# Side-chain variants of a minibinder against a Paraburkholderia tlde1 domain-containing protein

A proline flanked by a phenylalanine and a pair of histidines marks a surface loop of the target, a tlde1 domain-containing protein from Paraburkholderia. A 64-residue minibinder is modelled against this loop and its surroundings. All structures and binding outcomes here are computed predictions, not measurements.

Target sequence, possibly one domain of the protein: MVWIYKHASGELYHDDDFITDDGYAGKGIHKNKHDSQYVRDLGPIPVGLYEVTAPFPHHKTGPFSMRLNPVAGTSLGGRDGFMIHGDSKTDPGNASNGCIVLHLQYRKKIWDSGDRMLRVEHP

Starting binder: VSAFETDEDGYSREFWARMDRVIEIFEAGAADTPEGRAELRRLYAEMFAEMRRQGQETPPFPFQ

The two are predicted to dock like this:
């Protein structure tokens, strides 16, 4: 089974099962914009296949942050360091420099599923 | 009040003190120094040990 994050809508799927539409990636006018996926620090994580790794507390992104490692064939355009992490409490909606932001319940659902593949898709 | 979503309430006071120290090392610009890197490895080793005692899977040291 595979997790799917949709650029334009911020939707998360597990195979064909709709999970949430509350996700976002990227910042400002570049948030959820496929055409911005290679704009450093502003555009969403590029389209491709990623492996989700074990959650840890991160000094910038908070608890239950999970790295997204590109699978061979996924092009990052020189960008790196993508994760799934939580939103900012003090500046909601503005926590991403490209990472996928999801509420904790959905981050736990991803990890607890045992399914480690996540595809970022257009639209 | 934390700037982060705080949802790991099961961790000890010592765990969160170590997390505060991690933040201090990064804010001081010391994370890439040999001494700062060594301290980060020790801090994460202890935090991960607590996580594993609670049955959680942990990654390798996250700043390689």
């Amino acid at each position: 089974m595979v997790w799917i994050y949709k650029h334009a809508s911020g939707e998360l799927y597990h195979d064909d099962d709709f999970i949430t539409d509350d996700g976002y990636a990227g910042k400002g006018i570049h948030k959820n914009k496929h055409d911005s996926q290679y704009v450093r620090d502003l555009g969403p994580i590029p389209v491709g296949l990623y492996e989700v790794t074990a959650p840890f507390p991160h000094h910038k992104t908070g608890p239950f942050s999970m790295r997204l490692n590109p699978v061979a064939g996924t092009s990052l355009g020189g960008r790196d360091g993508f994760m799934i992490h939580g939103d900012s409490k003090t500046d909601p909606g503005n926590a991403s420099n490209g990472c996928i932001v999801l509420h904790l319940q959905y981050r736990k659902k991803i990890w607890d599923s045992g399914d480690r593949m996540l595809r970022v898709e257009h639209p | 009040v934390s700037a982060f979503e705080t949802d790991e309430d099961g961790y000890s006071r010592e765990f969160w003190a170590r997390m505060d120290r991690v933040i201090e090392i990064f804010e001081a610009g010391a994370a890439d120094t040999p001494e700062g890197r060594a301290e980060l490895r020790r801090l994460y080793a202890e935090m991960f040990a607590e996580m594993r005692r609670q049955g959680q899977e942990t990654p390798p040291f996250p700043f390689q």

The binder's two helices face the proline, target P57, and its neighbours F56 and H59. The binder's N-terminal loop reaches toward target K89, and its C-terminal loop runs past target W111 and R67. Each variant is made from the parent, meaning the best design so far, and compared with it. An edit is carried forward only when its variant becomes the parent.

(1) F63Q replaces a phenylalanine in the binder's C-terminal loop that rests against target H58 and H59. Predicted target engagement is sharply reduced relative to the parent. The variant cannot be placed reliably on the target, so the glutamine's contacts are unknown. A flexible amide is probably a poor substitute for a flat ring beside the histidines.

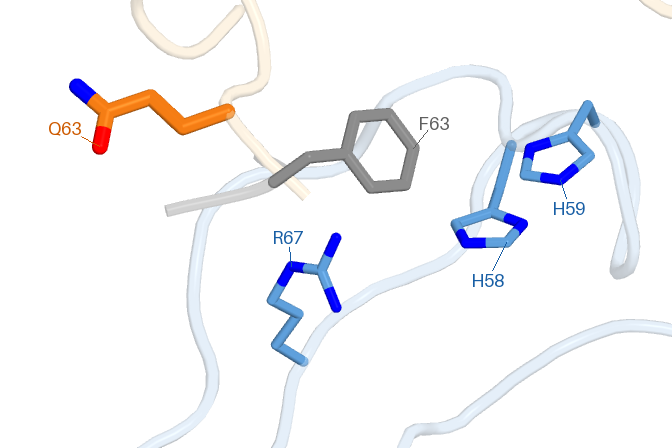
F63Q beside target H58, H59 and R67, with the old side chain in gray, the new one in orange and target residues in blue. In every panel, a dashed line is a polar contact in that particular model; a bond that most other predictions lack is treated as absent in the text.

(2) F4T edits the binder's N-terminal loop, where the phenylalanine lies along target K60, T61 and G62. The edit neither helps nor hurts predicted binding. The threonine only grazes target K89, and the binder shifts on the target. Either the ring contributes little or the new placement makes up for its loss.

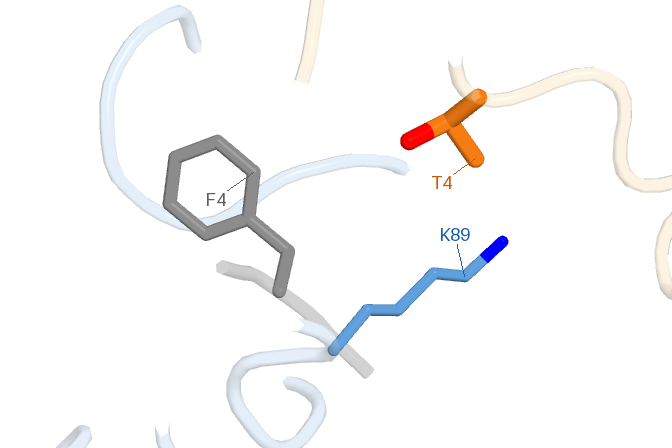
F4T near target K89, with the old binder superimposed on the new pose.

(3) P62Q changes a proline in the binder's C-terminal loop that touches target F56 and hydrogen-bonds through its backbone to target R67. Modelled affinity falls far below that of the parent, and no dependable bound arrangement emerges. Glutamine has the same backbone carbonyl, so the loss more likely reflects the proline ring, which both stiffens the loop and offers a nonpolar face to target F56.

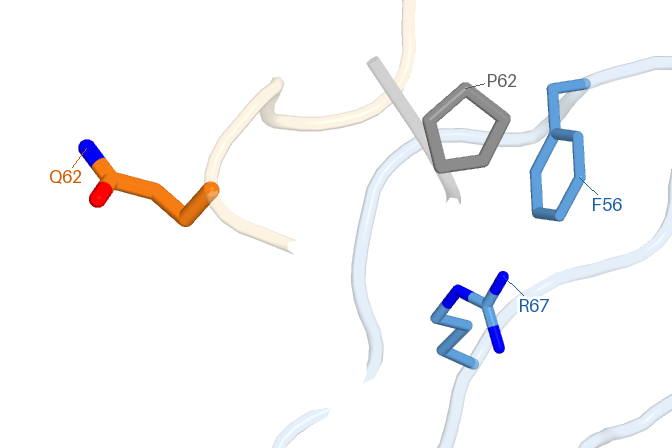
P62Q with target F56 and R67, the variant overlaid on the parent's pose.

(4) F4Y adds a hydroxyl to the binder ring that lies along target K60, T61 and G62. Compared with the parent, the variant shows essentially no change in predicted affinity. The tyrosine covers target T61, G62 and P63, a little further along the same loop, and apparently trades one patch of contact for an equivalent one.

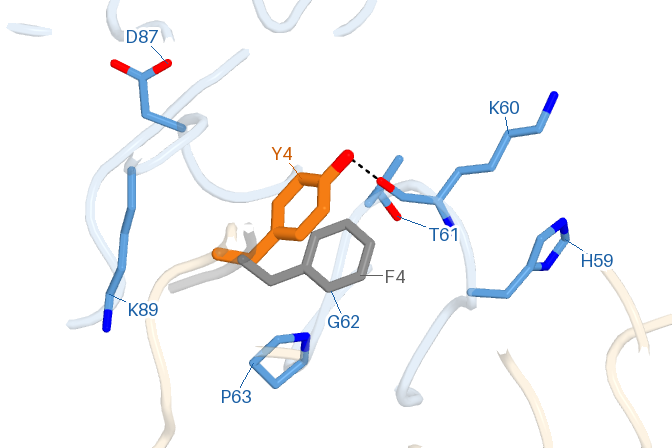
F4Y with target H59 through P63, D87 and K89.

(5) F63R puts a long, positively charged side chain in place of the binder ring that meets target H58 and H59. Expected affinity is diminished versus the parent, and the variant's position on the target is uncertain. The penalty is smaller than for glutamine, perhaps because arginine's flat guanidinium group partly imitates a ring, but neither polar residue matches phenylalanine.

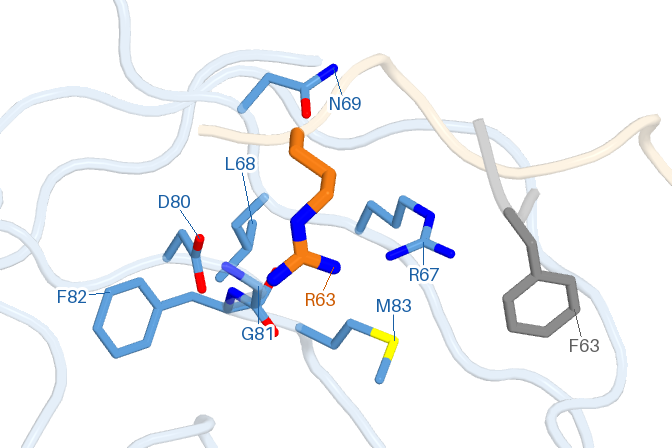
F63R overlaid on the parent's pose, near target R67 through N69 and D80 through M83.

(6) F48Q alters a residue of binder helix 2 that sits against target F56. The edit is computed to be detrimental. The glutamine touches target P57 instead, and binder I23 and F63 both lose contact with target H59. New hydrogen bonds join the backbone of binder A3 to target S88, and binder T58 to the backbone of target P55, but they seem not to repay the lost nonpolar packing.

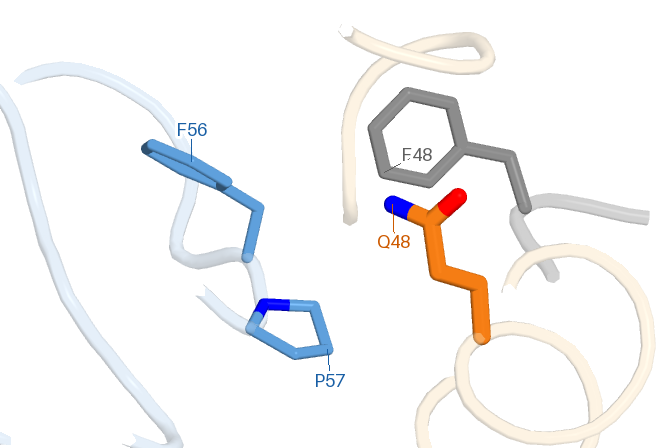
F48Q beside target F56 and P57.

(7) D9E lengthens an acidic residue in the binder's N-terminal loop that has no persistent contact with the target. Predicted engagement improves relative to the parent. The glutamate lies against K108, in a target helix, and forms a salt bridge with it, while binder T6 gains packing against target K89. The extra methylene plausibly brings the carboxylate within reach of the lysine. This variant becomes the parent.

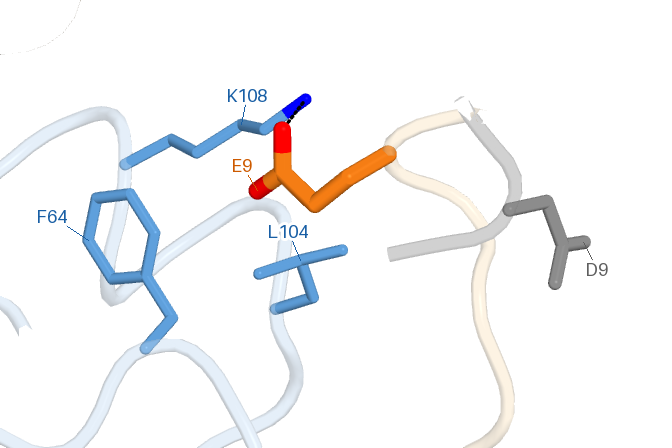
D9E with target F64, L104 and K108, the old binder superimposed on the new pose.

(8) P59L replaces a proline of the binder's C-terminal loop that nestles against target A54, P55 and F56. The edit hurts predicted binding. Leucine keeps only the contact with target A54. Binder F15 also parts from target P57, binder F63 parts from target H59, and binder P62 loses its hydrogen bond to target R67. Such scattered losses suggest that the proline sets a loop shape on which other contacts depend.

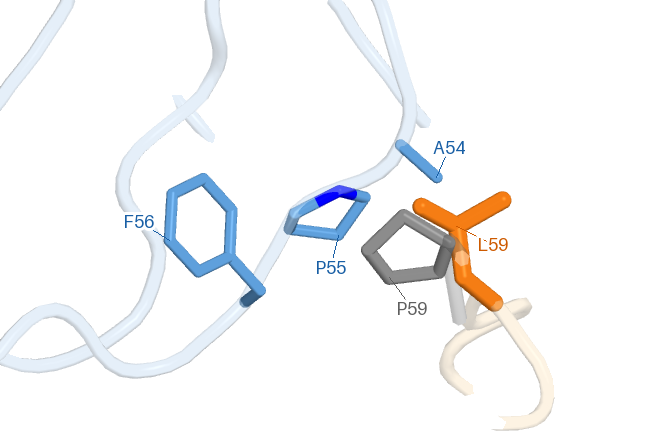
P59L beside target A54, P55 and F56.

(9) F15R introduces a positive charge in binder helix 1, where the phenylalanine contacts target P57. Modelled affinity drops steeply from the parent's level, and the complex has no trustworthy geometry. Aromatic faces pair well with proline rings, whereas a proline side chain offers nothing to balance a charge, which may account for the loss.

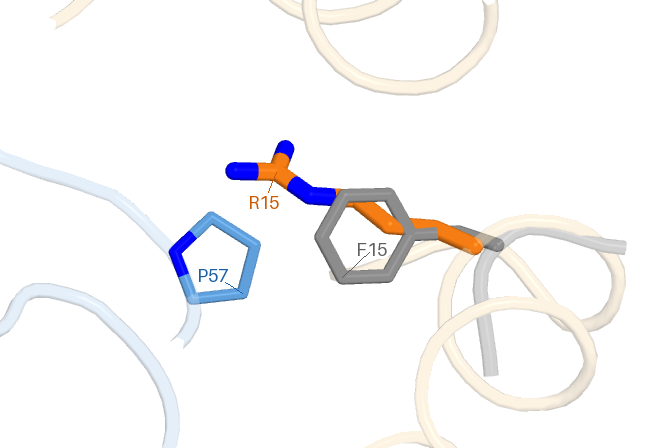
F15R and target P57, the variant overlaid on the parent's pose.

(10) A3H enlarges a binder loop residue whose backbone hydrogen-bonds to the backbone of target K89. The variant shows about the same predicted affinity as the parent. The histidine makes no lasting contact, and packing is lost between binder F4 and target K60 and between binder T6 and target K89. The contacts do not explain why these losses cost so little.

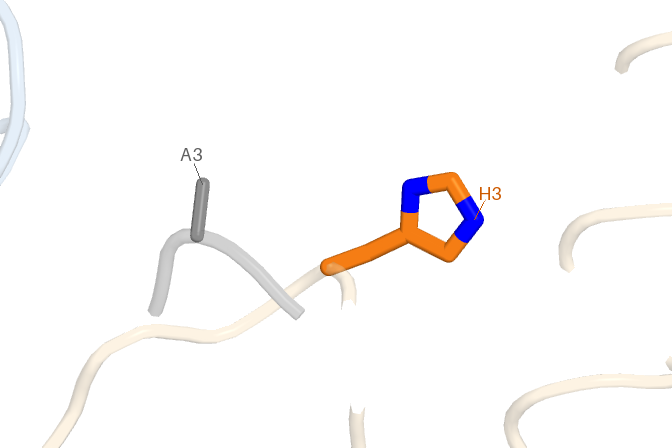
A3H, with the old binder superimposed on the new pose and no target residue near enough to draw.

(11) F15E places a negative charge at the binder helix 1 position whose ring meets target P57. Expected affinity is greatly diminished versus the parent, and no reliable placement is found. Since both charges fare badly here, the likely cause is the loss of a nonpolar cover for the proline, whatever the sign of the replacement.

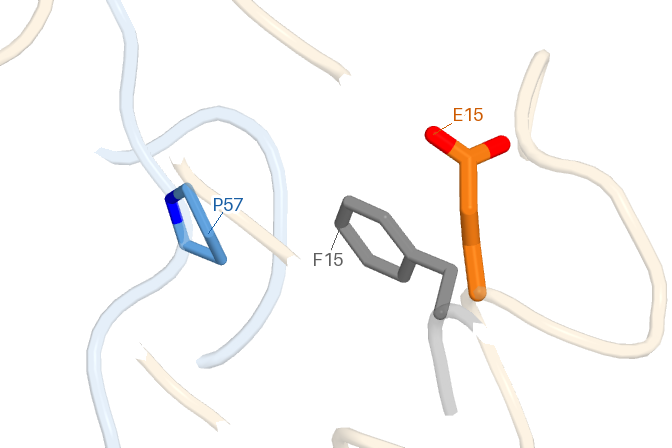
F15E beside target P57.

(12) Y44H changes a tyrosine in binder helix 2 that leans on target P57 and hydrogen-bonds to its backbone. The edit is computed to be strongly detrimental, and the bound arrangement is left unresolved. Histidine is aromatic and can donate a hydrogen bond, but it is probably too short to reach the carbonyl served by the tyrosine hydroxyl.

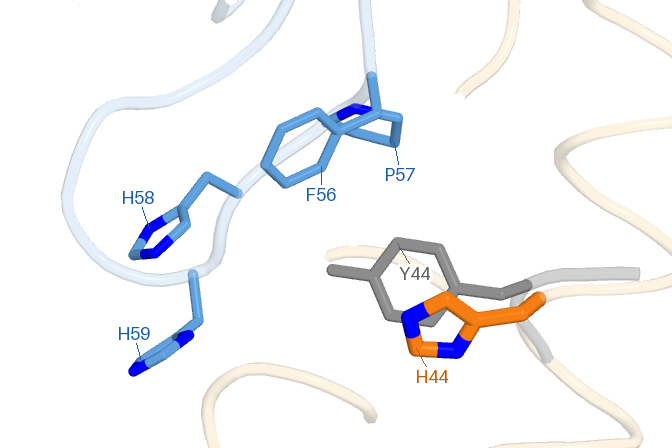
Y44H overlaid on the parent's pose, with target F56 through H59.

(13) F4Y is now made in the parent carrying D9E, where the binder's phenylalanine spans target H59 through P63. Predicted engagement is comparable to the parent's. The tyrosine touches target K60, T61 and G62, and binder T6 no longer rests against target K89. In both backgrounds the hydroxyl appears to bring no net benefit.

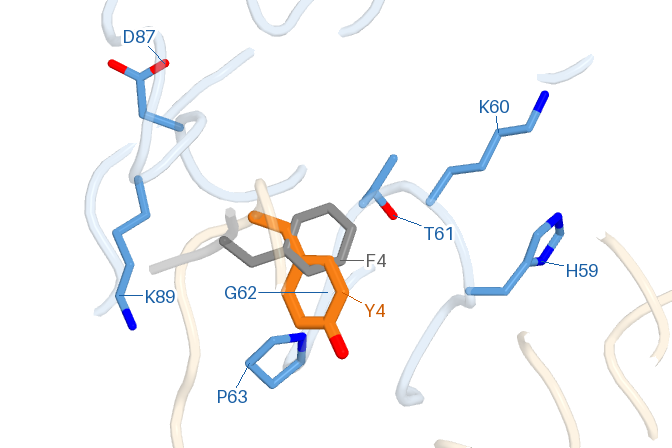
F4Y shown against target H59 through P63, together with D87 and K89.

(14) M19L swaps a methionine in binder helix 1, in contact with target P57, H58 and H59, for a shorter, branched residue. The edit helps predicted binding. Leucine touches only target P57, while binder E9 gains contact with target P63 and binder T6 loses its packing against target K89. Leucine has fewer rotatable bonds and may fit beside the proline at less cost in flexibility. This variant, with D9E and M19L, becomes the parent.

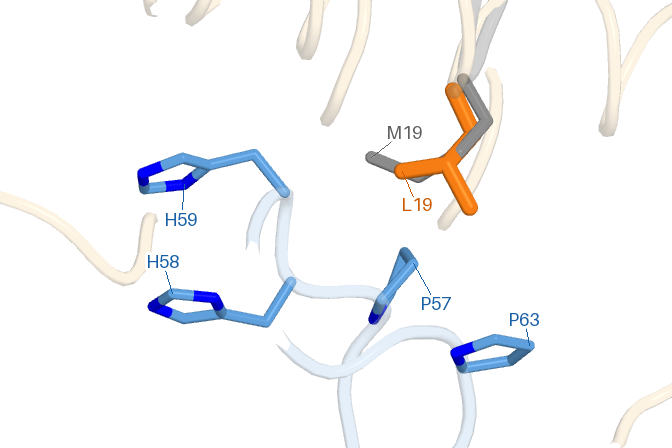
M19L with target P57, H58, H59 and P63.

(15) I23H replaces an isoleucine of binder helix 1 that abuts target H59. Modelled affinity decreases markedly relative to the parent. The new histidine hydrogen-bonds to the backbone of target H59, and the binder's N-terminal contacts rearrange. Among other changes, binder F4 moves from target P63 to H59, and binder A3 and E5 lose hydrogen bonds to target K89 and H103, respectively. A polar bond seems a poor exchange for aliphatic packing here.

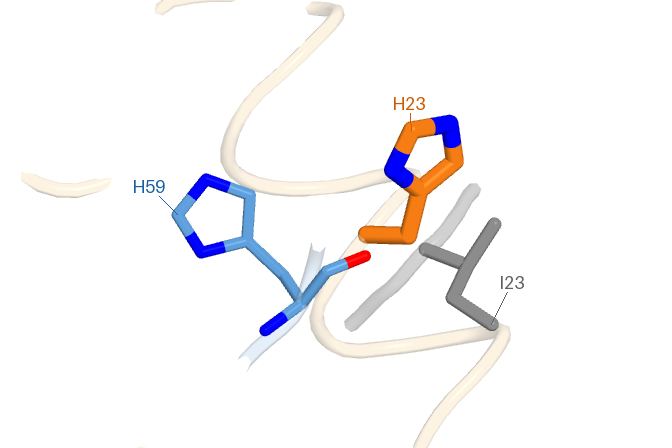
I23H beside target H59.

(16) A3G removes the methyl group from the binder residue that pairs, backbone to backbone, with target K89. The variant shows a large gain in predicted affinity over the parent. Glycine keeps that hydrogen bond, and binder E5 loses its bond to target H103, so the contacts do not explain the gain. Glycine may allow a backbone conformation that is awkward for both alanine and histidine. A3G joins D9E and M19L in the new parent.

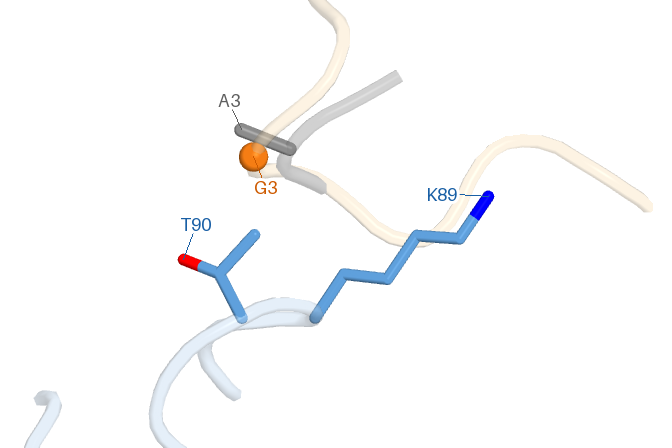
A3G near target K89 and T90.

(17) T58V exchanges a hydroxyl for a methyl group in the binder's C-terminal loop, where the threonine only brushes target A54 and P55. Expected affinity stays at about the parent's level. Valine makes the same glancing contact, which suggests that polarity matters little at this peripheral position.

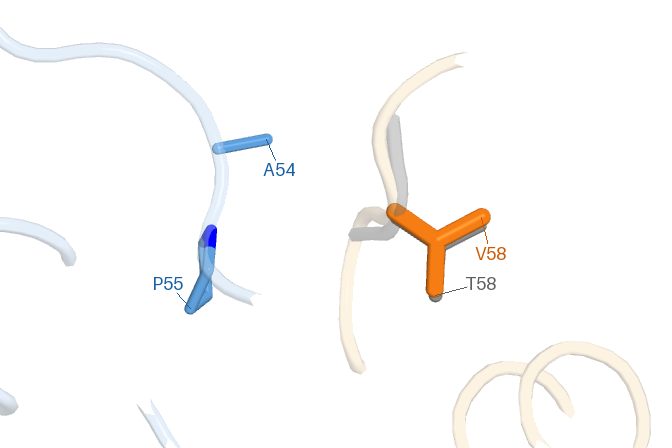
T58V beside target A54 and P55.

(18) F26V shrinks a residue of binder helix 1 whose ring lies against target H59. The edit is computed to be highly detrimental. Valine still reaches that histidine and binder E5 gains a salt bridge to target R107, but binder F63 loses contact with target H58. The small side chain probably cannot reproduce the ring's broad coverage, even though a contact persists.

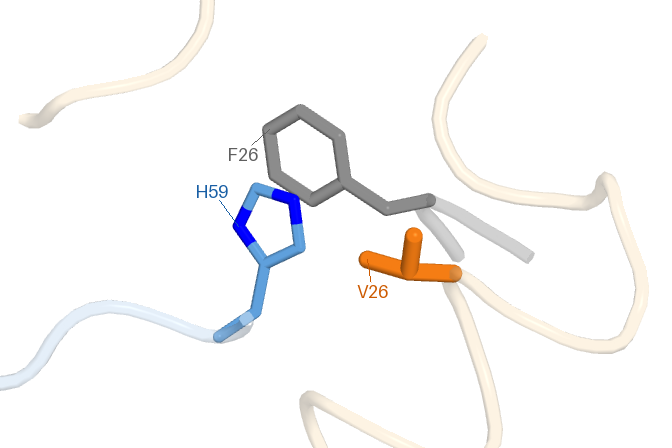
F26V beside target H59.

(19) E57I replaces a glutamate in the binder's C-terminal loop that lies against target W111 and forms a salt bridge with target R116. Predicted engagement is severely reduced relative to the parent, and the variant settles into no credible bound position. Isoleucine could offer nonpolar surface to the tryptophan but cannot pair with the arginine, so the loop may lose an anchor.

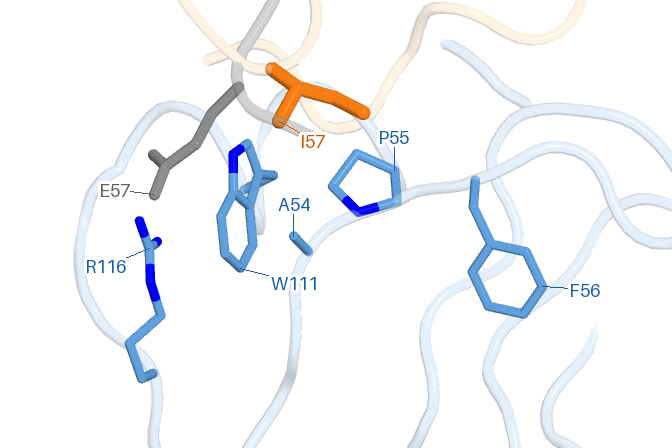
E57I overlaid on the parent's pose, with target A54 through F56, W111 and R116.

The best design overall is variant 16, which carries A3G, D9E and M19L. Its predicted binding is far better than that of the starting binder, and its interface is modelled with confidence. In this complex binder E9 lies against target P63 and L104, and its earlier salt bridge to target K108 is not seen, so that pairing may not be the lasting benefit of D9E.

Final binder: VSGFETDEEGYSREFWARLDRVIEIFEAGAADTPEGRAELRRLYAEMFAEMRRQGQETPPFPFQ

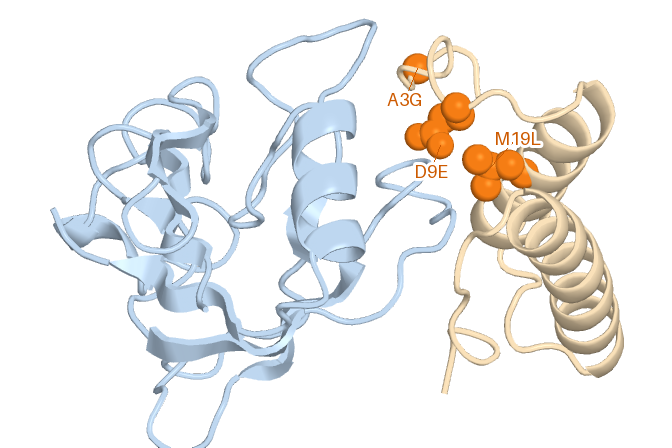
The whole final complex, with the target in pale blue, the binder in pale orange and the side chains that differ from the start as orange spheres.

## What the target asks of a binder

The predictions favor a largely nonpolar, ring-rich surface around target F56 through H59. Target P57 is best served by phenylalanine at binder position 15, leucine in preference to methionine at 19, and a tyrosine at 44 that reaches its backbone. The target histidines favor isoleucine at binder position 23 and phenylalanines at 26 and 63. Target F56 favors phenylalanine at binder position 48 and prolines at 59 and 62, which probably also shape the C-terminal loop.

At the edges of the site, the predictions favor glutamate at binder position 57, beside target W111 and R116, and glutamate over aspartate at binder position 9. They also favor glycine at binder position 3, where the contact with target K89 runs through the backbone. Binder positions 4 and 58 tolerate the replacements tried.

The predictions disfavor polar or charged substitutes in the nonpolar core, smaller side chains in place of its aromatic rings, replacement of either contacting proline, and loss of the acid facing target R116. In these models, a new hydrogen bond or salt bridge does not make up for weaker packing around the target's central loop.